# Antibody Fv substitutions against Emticicia antibiotic biosynthesis monooxygenase

Target, antibiotic biosynthesis monooxygenase from Emticicia: MKIFLLLTGLLCFQQLAFSQNKVLEIVTIEIKEGTNKDFEDAITKAKAVISKAKGFISYEAKHCIEQENKYVFLIYWESVEAHMKGFRESDLYKEYRSFLAPFFKTPPVVQHFN

Starting Fv, numbered sequentially along each chain: VH: EVKLVESGGGLVAPGGSLKLSCAASGFNIGNYLMSWVRQTPEKRLEWVAYIGSYLNVAYYPDTVKGRFTISRDNAKNTLYLQMSSLKSEDTAIYYCIRGGFRREYWGQGTTLTVSS VL: DVLMTQTPLSLPVSLGDQASISCRSSQTLLDWEGVEFLEWYLQKPGQSPKLLIYRGSKRASGVPDRFSGSGSGTDFTLKISRVEAEDLGVYYCFQDVSLQYTFGGGTKLEIK

The two are predicted to dock like this:
């Protein structure tokens, strides 16, 4: 029993240490009226491309319930360097943005969290 | 050494068709965004097409959309530009280019002349 | 389409002079991730264009440090601190912030 409790505690500590290395990118987006379905199709392609980037962890797109044309992307990266130097300086970023940029009504707002 | 060599240019009548080739060496063409840019007799540079590195999605300006097709053959390490319904305005030197983030490698160009 | 306007159209210089070339876009070239989609090219006579500057200010591989790019948004400048004979030719700015990529009309750098 005591050995089992020590192993459980060690596993929780390792999971917490691993999660502290992530960087969350939040992108807030307003799209052109009447383009929701085409934009959501474009998100599927964009997600496929960004998932190939080195240091990419996960990608979620959420549609705002209260504002029909508002979306948020929640993107996890292994480091700021993977995002800033790796992805943004790649052909993958060029492809990624080509799917999404035509839909933006206003410039998206990008914020990073640790 | 990265190298791009265009070929297949020539003289074509209006309404005609032509296929340009770009032989690549020193890298795997399938790993890069590839594009075509042309230079008119007036020395204007005009983008013509690009093809994505991962999903192979092609993009074109409105001036050539529906008439031109960019493609690649990864086994031959070759990029293509199939052109149809050619107009005198398509007369230009056509350059093959590697990269979408920065376009450091350009071929020497191949000349298309559309004239009766 | 994004209109790219270069000035001047022709820039006569003496060797050793500083040269400055302007490029103005009809809309911002800064995207939502903070990437500046502005490039500068030099085309020497009989050659294909060569990349000088990308992301508005970063020198491409092998480009001498006498070349510098500056500006952001809609106004960009290419400077050559001391013009050499090998710098003569036509300079083009280029944007790829949109899917309709466009070049400026060119600036010819030539000897007075």

All structures and binding effects here are computed estimates that would need confirming by experiment.

## Light-chain F37W

In the light-chain F37W variant, the predicted interaction with the target was strengthened. This CDR-L1 position lay against target Y93 and R97 both before and after. The larger indole may have covered them more fully, although the contacts alone did not explain the gain. The substitution was carried forward.

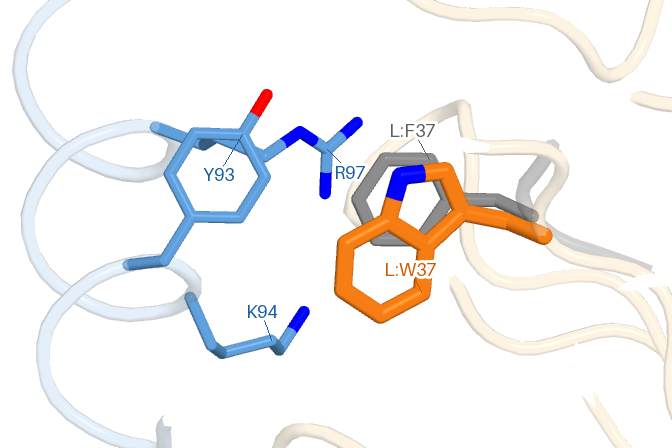
Light-chain F37W near target Y93, K94 and R97, with the old side chain gray, the new one orange and target residues blue. Here and below, any dashes link polar atoms that lie close in one sampled model; only those that persist from model to model count as bonds in the text.

## Heavy-chain Y54H and F101L, light-chain D96T

With heavy-chain Y54H and F101L plus light-chain D96T, predicted affinity decreased. In CDR-H2, histidine gave up tyrosine's packing against target A48 and V49 and its backbone hydrogen bond to E95, touching only K52 and L92. The CDR-H3 leucine lost contact with target E89 and S90, and the CDR-L3 threonine could not keep the salt bridge to target K94. Any of these losses could have contributed, and the set was dropped.

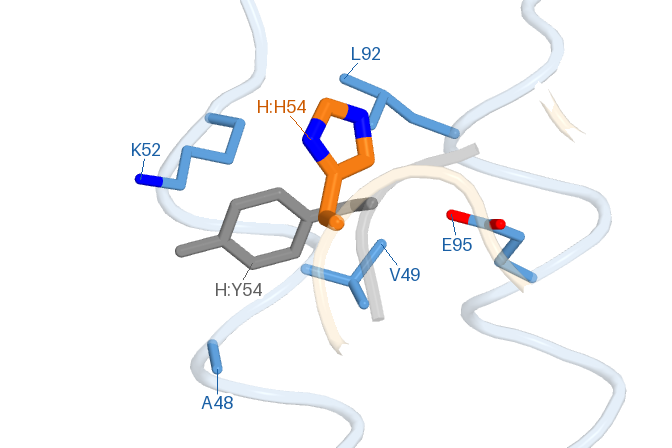
Heavy-chain Y54H near target A48, V49, K52, L92 and E95.

## Heavy-chain G100T

The heavy-chain G100T variant fell far short of the running best in predicted binding. Threonine kept this CDR-H3 position's backbone hydrogen bond to target D91, added another, and touched target K94. However, neighboring heavy-chain F101 lost its own backbone bond to D91. The loop probably needed glycine's small size or flexibility, and glycine stayed.

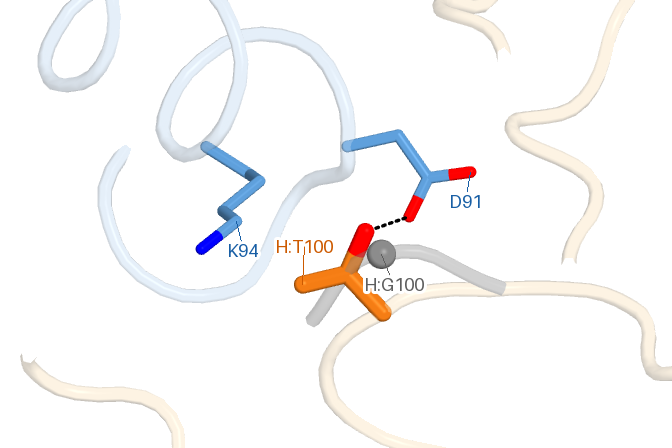
Heavy-chain G100T near target D91 and K94.

## Heavy-chain L55D and G100D, light-chain V35W

The form with heavy-chain L55D and G100D plus light-chain V35W was predicted to grip the target far less tightly and was discarded. It could not be placed reliably, so its new contacts were unknown. The substitutions put charge where leucine had met target K45, V49 and F99, an acid where glycine had bonded to target D91, and bulk where valine had met target R88 and Y93. Each was a plausible liability.

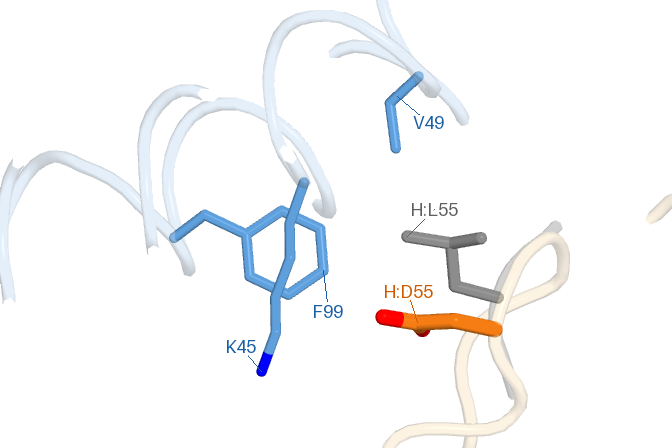
Heavy-chain L55D with target K45, V49 and F99.

## Heavy-chain F101L, light-chain E33R and L99V

When it came to heavy-chain F101L with light-chain E33R and L99V, modelled binding got much worse. None of the new residues held a consistent contact, whereas their predecessors had engaged target E89 to D91, R88, and R97 and S98, respectively. Arginine in place of a glutamate paired with target R88 may have caused repulsion, but its effect was not isolated. The running best was unchanged.

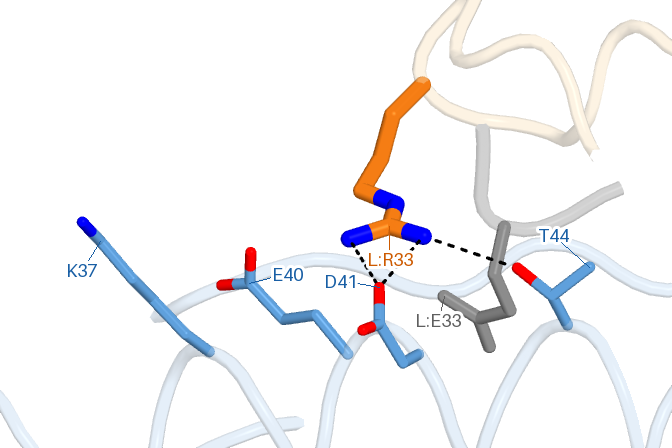
Light-chain E33R near target K37, E40, D41 and T44, with the old binder superimposed on the new pose.

## Light-chain W32F, W37Q and Y101E

In the light-chain W32F, W37Q and Y101E variant, the predicted interaction was preserved. Phenylalanine retained contact with target R97, A101, F104 and P108 and added Y96. Glutamine kept target R97 but lost Y93, while the CDR-L3 glutamate replaced packing against target K94 with a salt bridge. Gains and losses may have cancelled, and the set was not adopted.

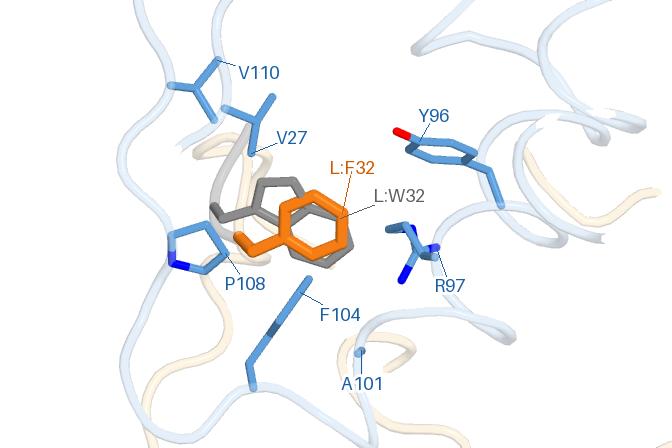
Light-chain W32F near target Y96, R97, A101, F104 and P108.

## Light-chain E33L

The light-chain E33L variant's predicted affinity increased. The CDR-L1 glutamate had formed a salt bridge with target R88 and a hydrogen bond with H83, but had also sat close to the like-charged E25. Leucine kept the backbone bond to R88 and nestled among target H83, M84, R88, Y93 and V110. Removing repulsion and burying a nonpolar group apparently outweighed the lost polar bonds. This became the running best.

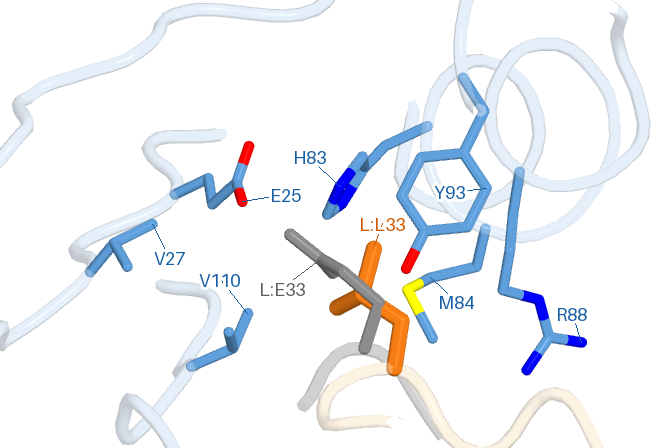
Light-chain E33L near target E25, H83, M84, R88, Y93 and V110.

## Heavy-chain G52L, light-chain V97F and L99N

The variant with heavy-chain G52L plus light-chain V97F and L99N outperformed the running best in predicted binding. Where the CDR-H2 glycine had only grazed target E95, leucine rested against E95 and F99. In CDR-L3, phenylalanine kept the backbone bond to target R97, and asparagine traded packing against target R97 and P102 for a hydrogen bond to the S98 backbone. Filled space and the new bond may both have helped, though neither was tested alone. All three were carried forward.

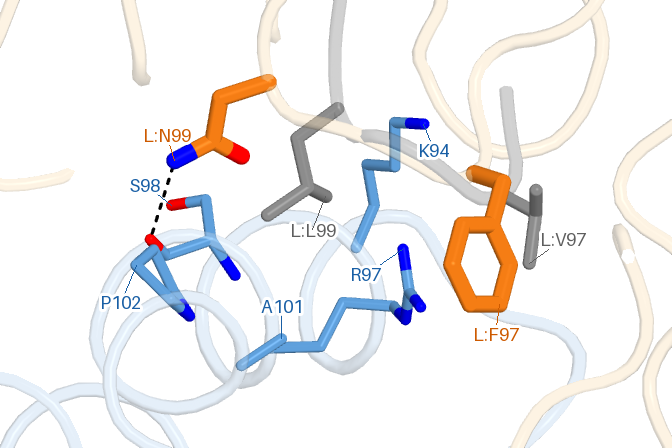
Light-chain L99N and V97F near target K94, R97, S98, A101 and P102.

## Heavy-chain V57T

The heavy-chain V57T form was predicted to grip the target about as tightly. Both residues touched target F99 from CDR-H2, suggesting that their shared branched shape mattered more than polarity. Valine was retained.

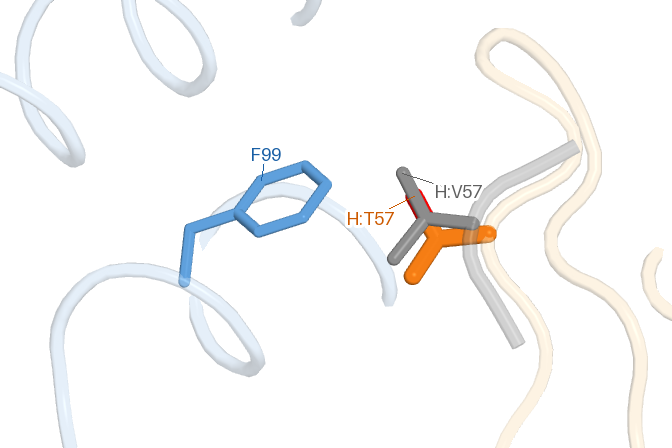
Heavy-chain V57T beside target F99.

## Heavy-chain N31S

As for heavy-chain N31S, computed binding stayed about where it was. Neither residue at this CDR-H1 position made lasting contact with the target, which probably explained the indifference. Asparagine remained.

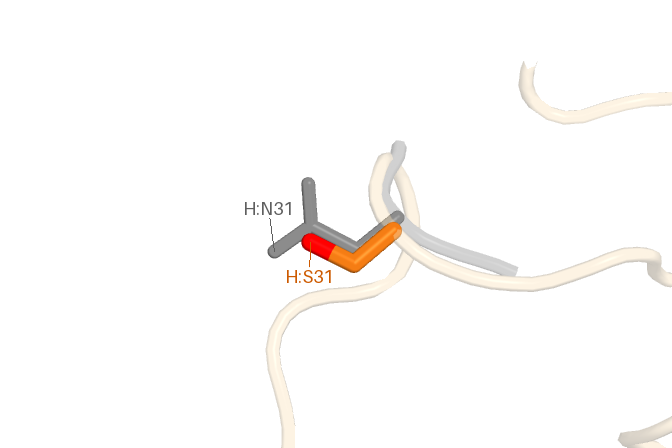
Heavy-chain N31S, with no target residue close enough to be drawn.

## Heavy-chain S53V

In the heavy-chain S53V variant, the modelled interaction was essentially preserved. Valine lost the CDR-H2 serine's side-chain hydrogen bond to target E95, kept the backbone bond, and gained packing against target D91 and L92. The exchange appeared even, and serine stayed.

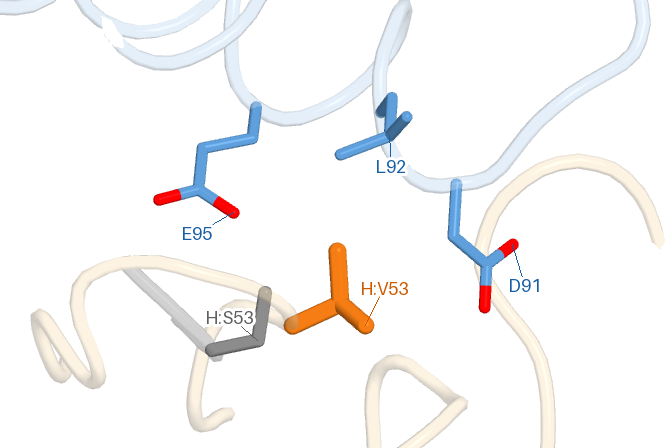
Heavy-chain S53V near target D91, L92 and E95.

## Heavy-chain F101H

The heavy-chain F101H variant's predicted affinity was maintained. Histidine kept the packing against target E89 and S90 and the backbone bond to D91, adding hydrogen bonds to D91 and the E89 backbone. These may only have repaid the cost of removing water from a polar ring. It was not adopted.

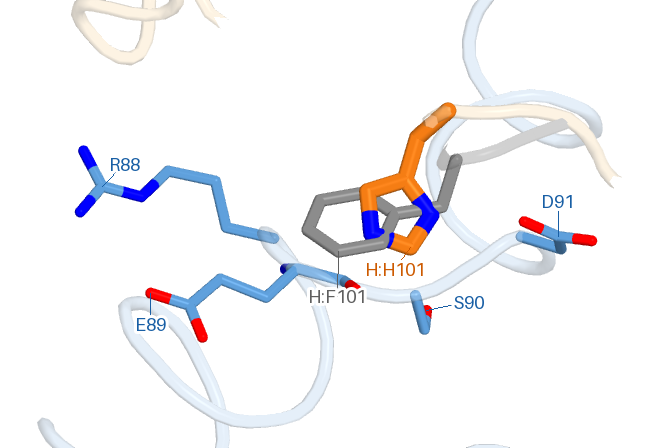
Heavy-chain F101H near target R88, E89, S90 and D91.

## Heavy-chain L52H

The heavy-chain L52H variant paralleled the running best in predicted binding. Like leucine, histidine lay against target E95 and F99, and it also hydrogen-bonded to S98. Either side chain seemed to fill the space adequately, and leucine was kept.

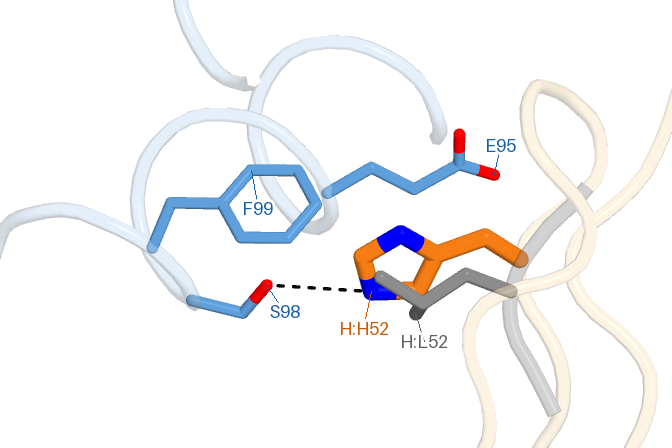
Heavy-chain L52H near target E95, S98 and F99.

## Light-chain D31Q

The light-chain D31Q form was predicted to grip the target much less tightly. The CDR-L1 aspartate had made a hydrogen bond to target Y93 and a salt bridge with R97. The longer, neutral glutamine lost both and only brushed R97, while light-chain W32 and L33 lost contact with target A101 and H83, respectively. Aspartate probably anchored the loop, and it was retained.

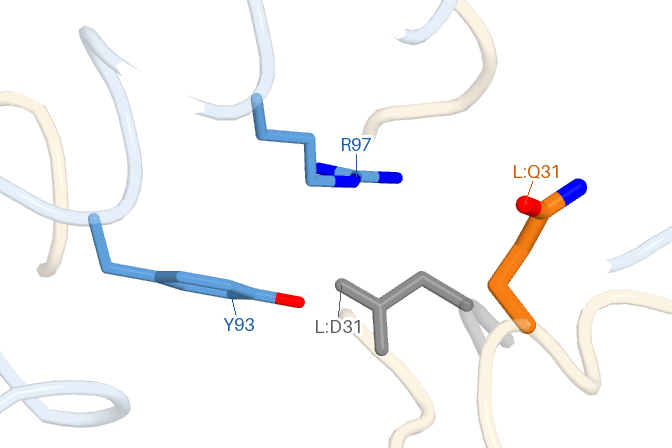
Light-chain D31Q near target Y93 and R97.

## Final design

The best design combined heavy-chain G52L with light-chain E33L, F37W, V97F and L99N. It had a confidently modelled interface and was predicted to bind far better than the starting Fv.

Final sequence: VH: EVKLVESGGGLVAPGGSLKLSCAASGFNIGNYLMSWVRQTPEKRLEWVAYILSYLNVAYYPDTVKGRFTISRDNAKNTLYLQMSSLKSEDTAIYYCIRGGFRREYWGQGTTLTVSS VL: DVLMTQTPLSLPVSLGDQASISCRSSQTLLDWLGVEWLEWYLQKPGQSPKLLIYRGSKRASGVPDRFSGSGSGTDFTLKISRVEAEDLGVYYCFQDFSNQYTFGGGTKLEIK

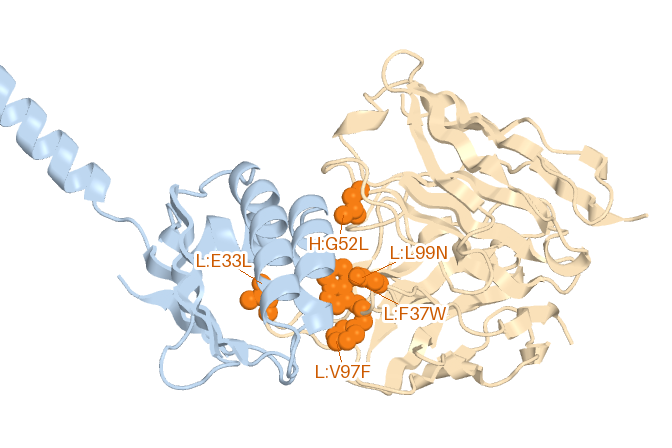
The final complex, with the target pale blue, the binder pale orange and side chains that differ from the start as orange spheres.

## What the predictions favor

The modelled interface centered on target R88 to F99. In the light chain, the predictions favored D31 against target Y93 and R97, surrounded by hydrophobic side chains: an aromatic at 32, leucine at 33, and tryptophan over phenylalanine at 37. Light-chain D96 paired with target K94 and N99 bonded to target S98, though neither was varied alone.

In the heavy chain, the predictions favored glycine at 100 beside target D91, with phenylalanine or histidine at 101. Leucine or histidine at 52, together with Y54, covered target E95 and F99. Heavy-chain positions 31, 53 and 57 tolerated the small replacements tried.

The clearest things to avoid were losing the light-chain D31 acid and adding a side chain at heavy-chain 100. Arginine at light-chain 33, tryptophan at light-chain 35 and aspartate at heavy-chain 55 were also suspect, but only on evidence from combined substitutions. Extra hydrogen bonds did not by themselves improve predicted binding.